Biochemist: The target is triosephosphate isomerase from Chlamydia felis: MERKSYVFGNWKMHKTAEEAKDFLSVFCPFVKEISPASIVGIAPSFTTLSACCESIKKMDSSIWLGAQNVHQDSSGAFTGEVSLPMLQEFHVNFVLLGHSECRHIFHEEDSTIALKVGAAARSGVVPVLCIGETLETRESGTTKDVLSNQLILGLAQLPETASVIIAYEPVWAIGTGKVASTADVQEVHAFCREVLSRIFSKEKSETISILYGGSVKADNAEGFARCPDVDGLLVGGASLDPQVFANVVGNFNL

The starting binder is a nanobody: EVQLVESGGGLVQPGRSLTLSCAASGFTVSRRFMGWYRQAPGKQRELVAAIRNDLPAYADSVKGRFTISRDNAKNSIYLQMNSLRPEDTALYYCALEERSSGSNPLVVRFYWGQGTQVTVSS

How does it sit?

Structural biologist: Every structure and outcome here is computed, not measured, with effects judged by comparing predicted interfaces. Numbering runs sequentially along each chain, without an antibody scheme.

In the binder's CDR2, L55 and A57 cover a helical target patch comprising N149, I152, L153, V195 and R198, while R52, N53 and Y58 supply hydrogen bonds. CDR3 lies against target R122, Q157 and P159. CDR1's F33 meets target A156, and framework L47 meets target L153.

Biochemist: Binder L55 rests on target I152, V195 and R198, and V107 on target R122. What's the likely effect of L55->R with V107->A?

Structural biologist: Likely a large loss in binding. The mutant cannot be placed reliably. A charge may suit the greasy patch poorly, and alanine offers less packing surface, but either replacement could be responsible.

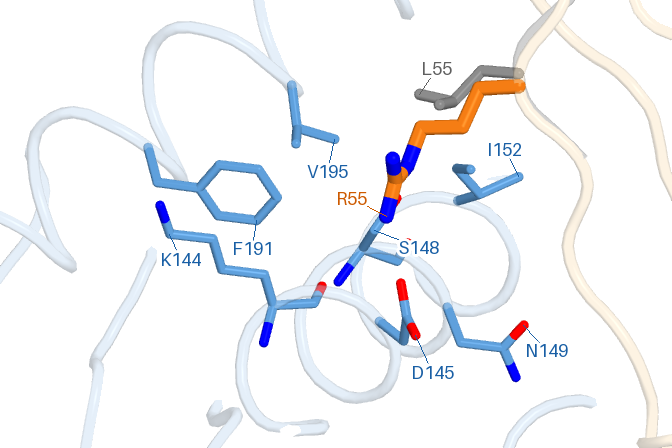
L55->R overlaid on the earlier pose, with the old side chain gray, the new one orange and target residues, including I152 and V195, blue. Here and below, any dashes link polar atoms that lie close in one sampled model; the discussion ignores those that don't recur across predictions.

Biochemist: Binder R31 has no stable target contact, while A57 nestles against target N149, I152 and L153. What happens with R31->S and A57->G?

Structural biologist: Predicted binding improves, making this the incumbent, the best design so far. S31 makes no stable contact either, G57 only grazes those three residues, and binder F110 loses its packing against target Q157. The contacts don't explain the gain.

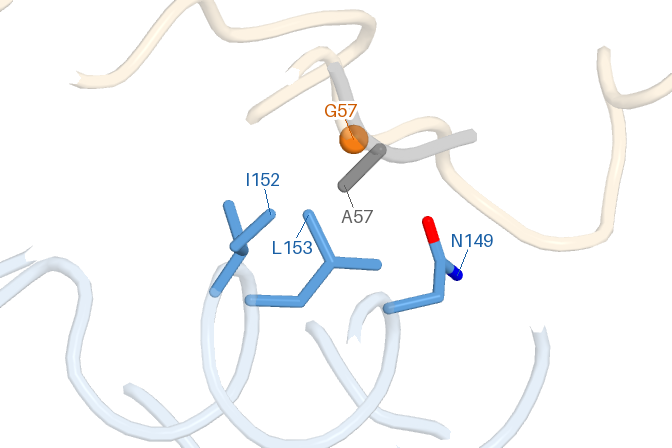
A57->G beside target N149, I152 and L153.

Biochemist: Binder R52 now brushes target I152, A156 and R198, and P105's backbone hydrogen-bonds to target T161. Should R52->K with P105->F bind worse than the incumbent?

Structural biologist: Yes, far worse in the prediction, with no dependable pose. Lysine lacks arginine's broad, flat tip, and losing proline may loosen CDR3; their effects aren't separated.

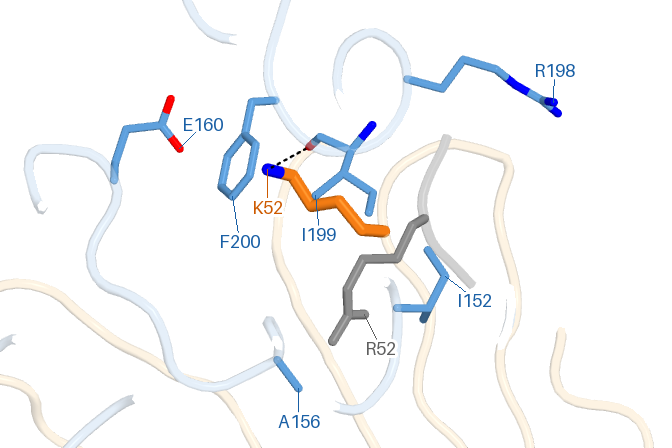
R52->K near target I152, A156, R198 and I199.

Biochemist: Binder N53 skims target R198, and L106 leans on target R122. What would you expect from N53->Y with L106->M?

Structural biologist: Likely a loss in binding. Both new residues keep those contacts. Binder F33 shifts from target I199 to A156, and binder R52 gains packing and a hydrogen bond with I199, so the contacts offer no clear reason.

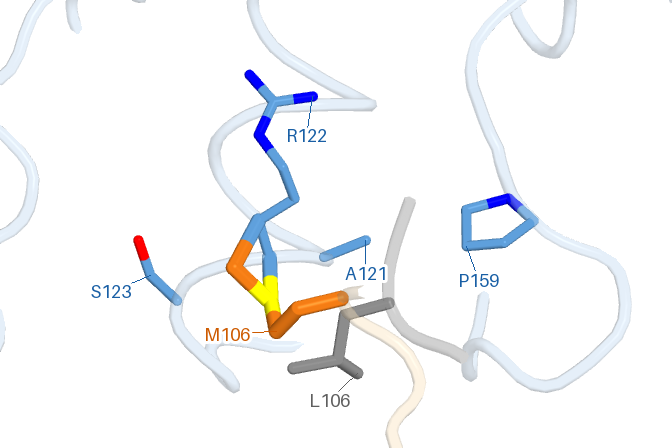
L106->M near target R122 and P159.

Biochemist: Binder Y58 hydrogen-bonds through its backbone to target N149. What happens with Y58->P?

Structural biologist: Modelled binding gets much weaker, and the placement becomes uncertain. Proline has no amide hydrogen and restricts the backbone, so it may disrupt that bond or the local fold.

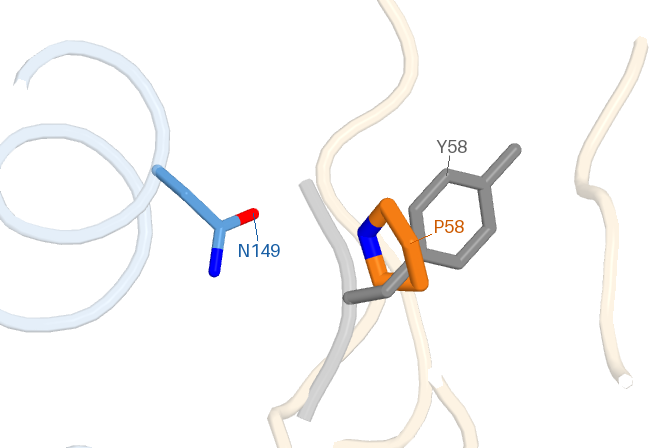
Y58->P overlaid on the earlier pose beside target N149.

Biochemist: Binder F33 sits against target I199, and N53 just reaches target R198. Should F33->I with N53->D bind worse?

Structural biologist: Yes, it's predicted to be far worse, and no convincing pose emerges. Losing the aromatic ring may cost packing, although the added negative charge could also matter.

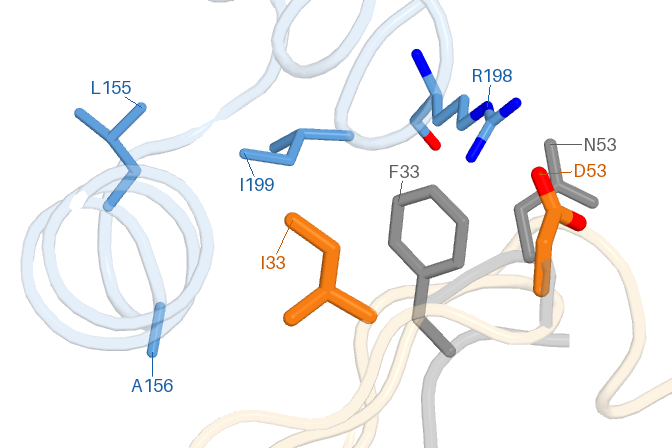
F33->I and N53->D near target A156, R198 and I199.

Biochemist: Binder V108 contacts target Q157, L158 and P159. What's the likely effect of V108->Y, together with N53->H beside target R198?

Structural biologist: Likely a large loss, with no trustworthy new contacts. Tyrosine may be too bulky against that target loop, but histidine's share is unknown.

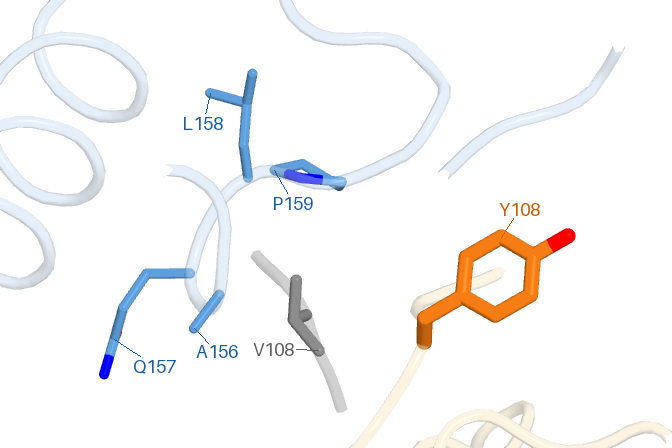
V108->Y overlaid on the earlier pose near target Q157, L158 and P159.

Biochemist: Binder L55 touches target I152 and R198. R99, in CDR3, hydrogen-bonds to the target backbone at L155, A156, L158 and E160, the last through its own backbone. What happens with L55->I and R99->H?

Structural biologist: Computed binding weakens sharply, leaving the pose unresolved. Histidine probably cannot reproduce arginine's reach and multiple bonds, and isoleucine's earlier branching may fit poorly.

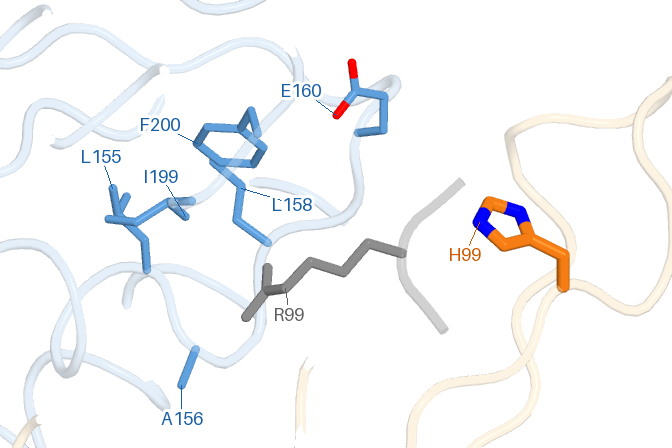
R99->H overlaid on the earlier pose near target L155, A156, L158 and E160.

Biochemist: The backbones of binder Y58 and P105 bond to target N149 and T161, respectively. Should Y58->L with P105->L bind worse?

Structural biologist: Yes, it's expected to be worse than the incumbent, and its position is unclear. Leucine could form backbone bonds too, so the original side chains may help by shaping the binder.

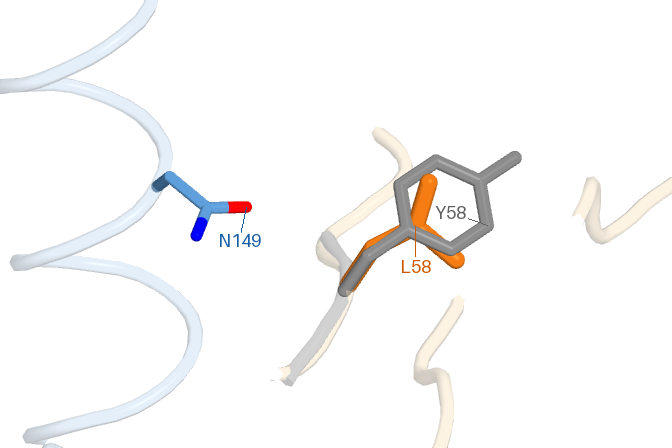
Y58->L beside target N149.

Biochemist: Binder M34 has no persistent target contact, and G57 grazes target N149, I152 and L153. What's the likely effect of M34->S with G57->A?

Structural biologist: Likely a gain in binding, and this mutant becomes the incumbent. The restored methyl group packs against all three residues. Binder F33 moves from target I199 to A156, and binder R52 settles against I199. However, binder R99 loses its bond to target E160, and binder E46 approaches the similarly charged target E109.

Better packing may help, but glycine also appeared in an improved mutant, so alanine cannot take the credit. This design differs from the start only by S31 and S34, which suggests that the pair helps indirectly.

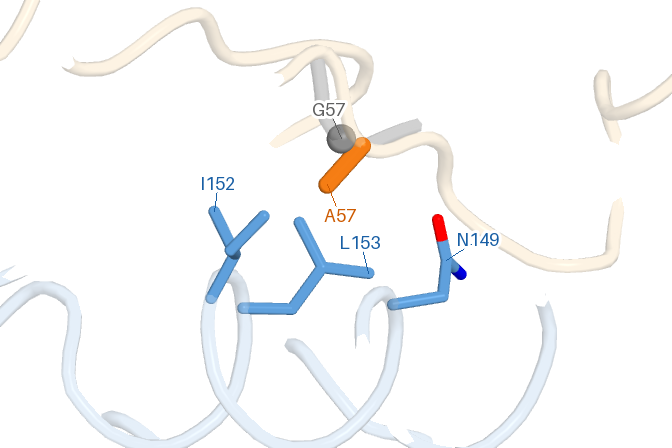
G57->A beside target N149, I152 and L153.

Biochemist: Binder R52 now bonds to target L155's backbone and rests on target I199, while L106 meets target A162. Should R52->K with L106->E bind worse?

Structural biologist: Yes, far worse by prediction. K52 still packs against I199 and bonds to its backbone, while E106 contacts target T161. Both mutants containing K52 fare badly, hinting that arginine matters, though glutamate may also suit a nonpolar contact poorly.

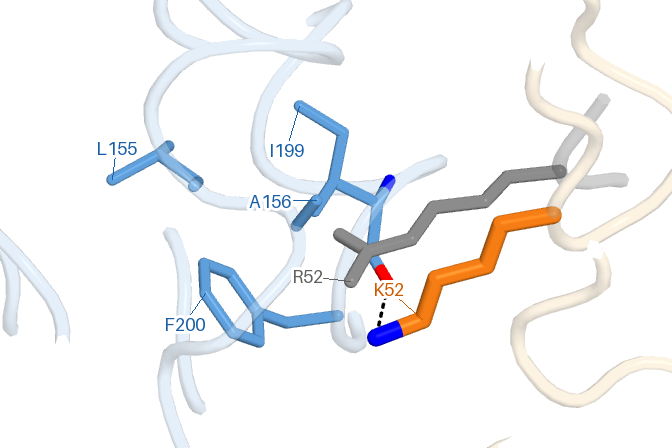
R52->K near target L155, A156 and I199.

Biochemist: Binder N53's backbone now bonds to target R198, and V107 lies against target R122. What happens with N53->G and V107->I?

Structural biologist: Predicted binding is roughly unchanged, so the incumbent stays. I107 keeps the packing, G53 has no lasting contact, and binder D54 gains a salt bridge to target R198, perhaps offsetting the lost bond.

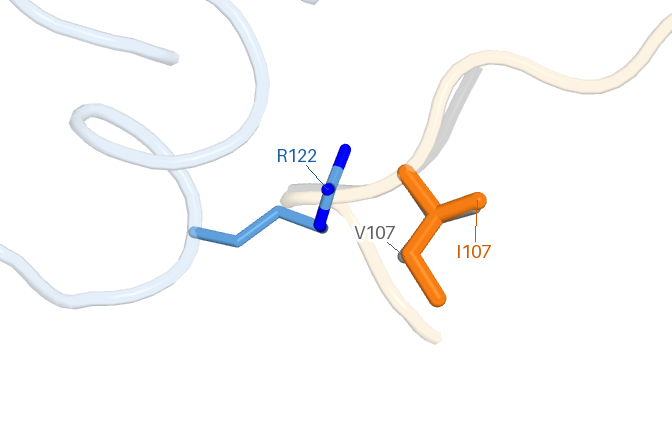
V107->I beside target R122.

Biochemist: Binder L55 presses on target I152 and R198, while F110 lightly touches target A156 and Q157. What would you expect from L55->Y with F110->L?

Structural biologist: Likely a large loss, without a reliable pose. All three mutants replacing L55 do badly, suggesting that leucine's shape matters, although each carries a second replacement.

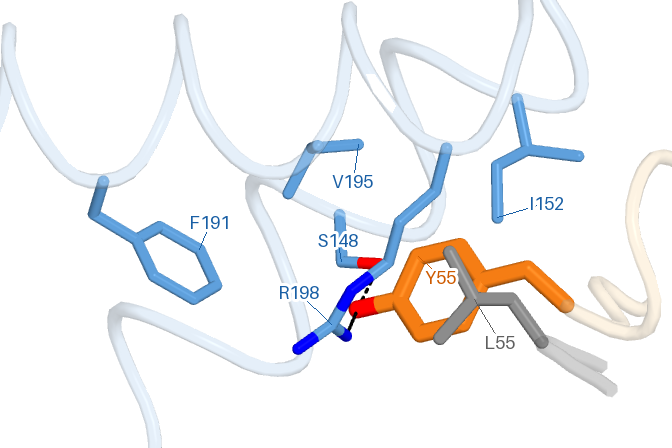
L55->Y near target I152, V195 and R198.

Biochemist: Binder R109, in CDR3, makes no consistent target contact. What happens with R109->Y?

Structural biologist: Predicted binding improves, giving a new incumbent. Y109 has no consistent contact either, but binder L47 gains a backbone hydrogen bond to target S111. This lone replacement earns the credit, presumably acting indirectly through loop shape or charge.

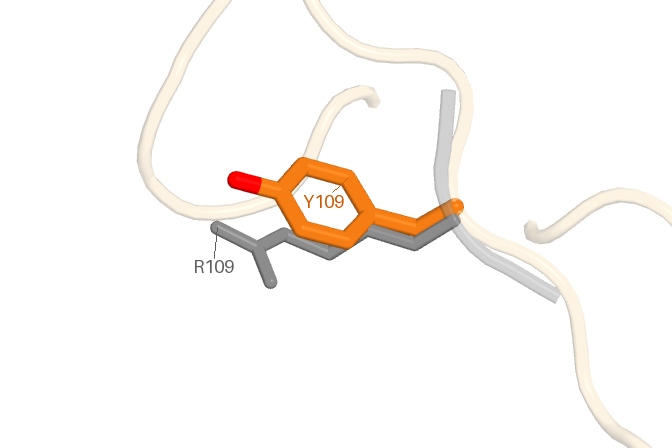
R109->Y, with no target residue close enough to be drawn.

Biochemist: Which design ranks best overall?

Structural biologist: That last mutant, carrying R31->S, M34->S and R109->Y: EVQLVESGGGLVQPGRSLTLSCAASGFTVSSRFSGWYRQAPGKQRELVAAIRNDLPAYADSVKGRFTISRDNAKNSIYLQMNSLRPEDTALYYCALEERSSGSNPLVVYFYWGQGTQVTVSS

It is predicted to bind far better than the start, with moderate confidence in the interface.

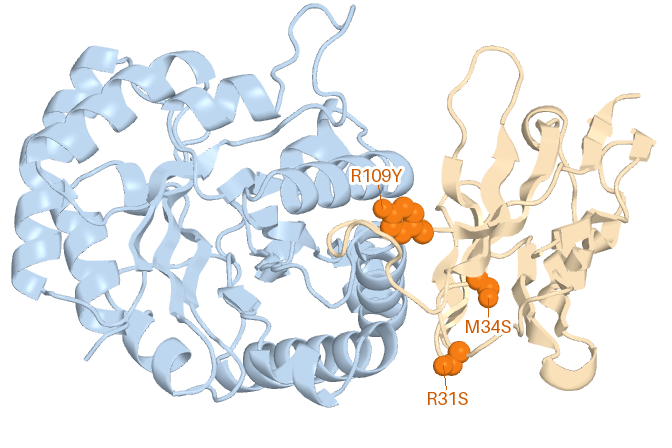
The final complex, with the target pale blue, the binder pale orange and side chains differing from the start as orange spheres.

Biochemist: So what does this target want from a binder?

Structural biologist: The predictions favor close nonpolar packing around target I152, L153 and A156, supplied by binder L55, a small A57, L47 and aromatic F33. They also favor keeping binder R52 against target I199, long, hydrogen-bonding R99, and Y58 and P105, whose backbones bond to target N149 and T161. Aliphatic side chains at binder 106 to 108 cover target R122 and the loop from Q157 to A162. Away from direct contact, the preference is for serines at binder 31 and 34 together, and tyrosine at 109.

They disfavor proline at binder 58. More tentatively, since these replacements come in pairs, they argue against changing L55, lysine at 52, histidine at 99, acid at 106 and bulky groups at 105 or 108.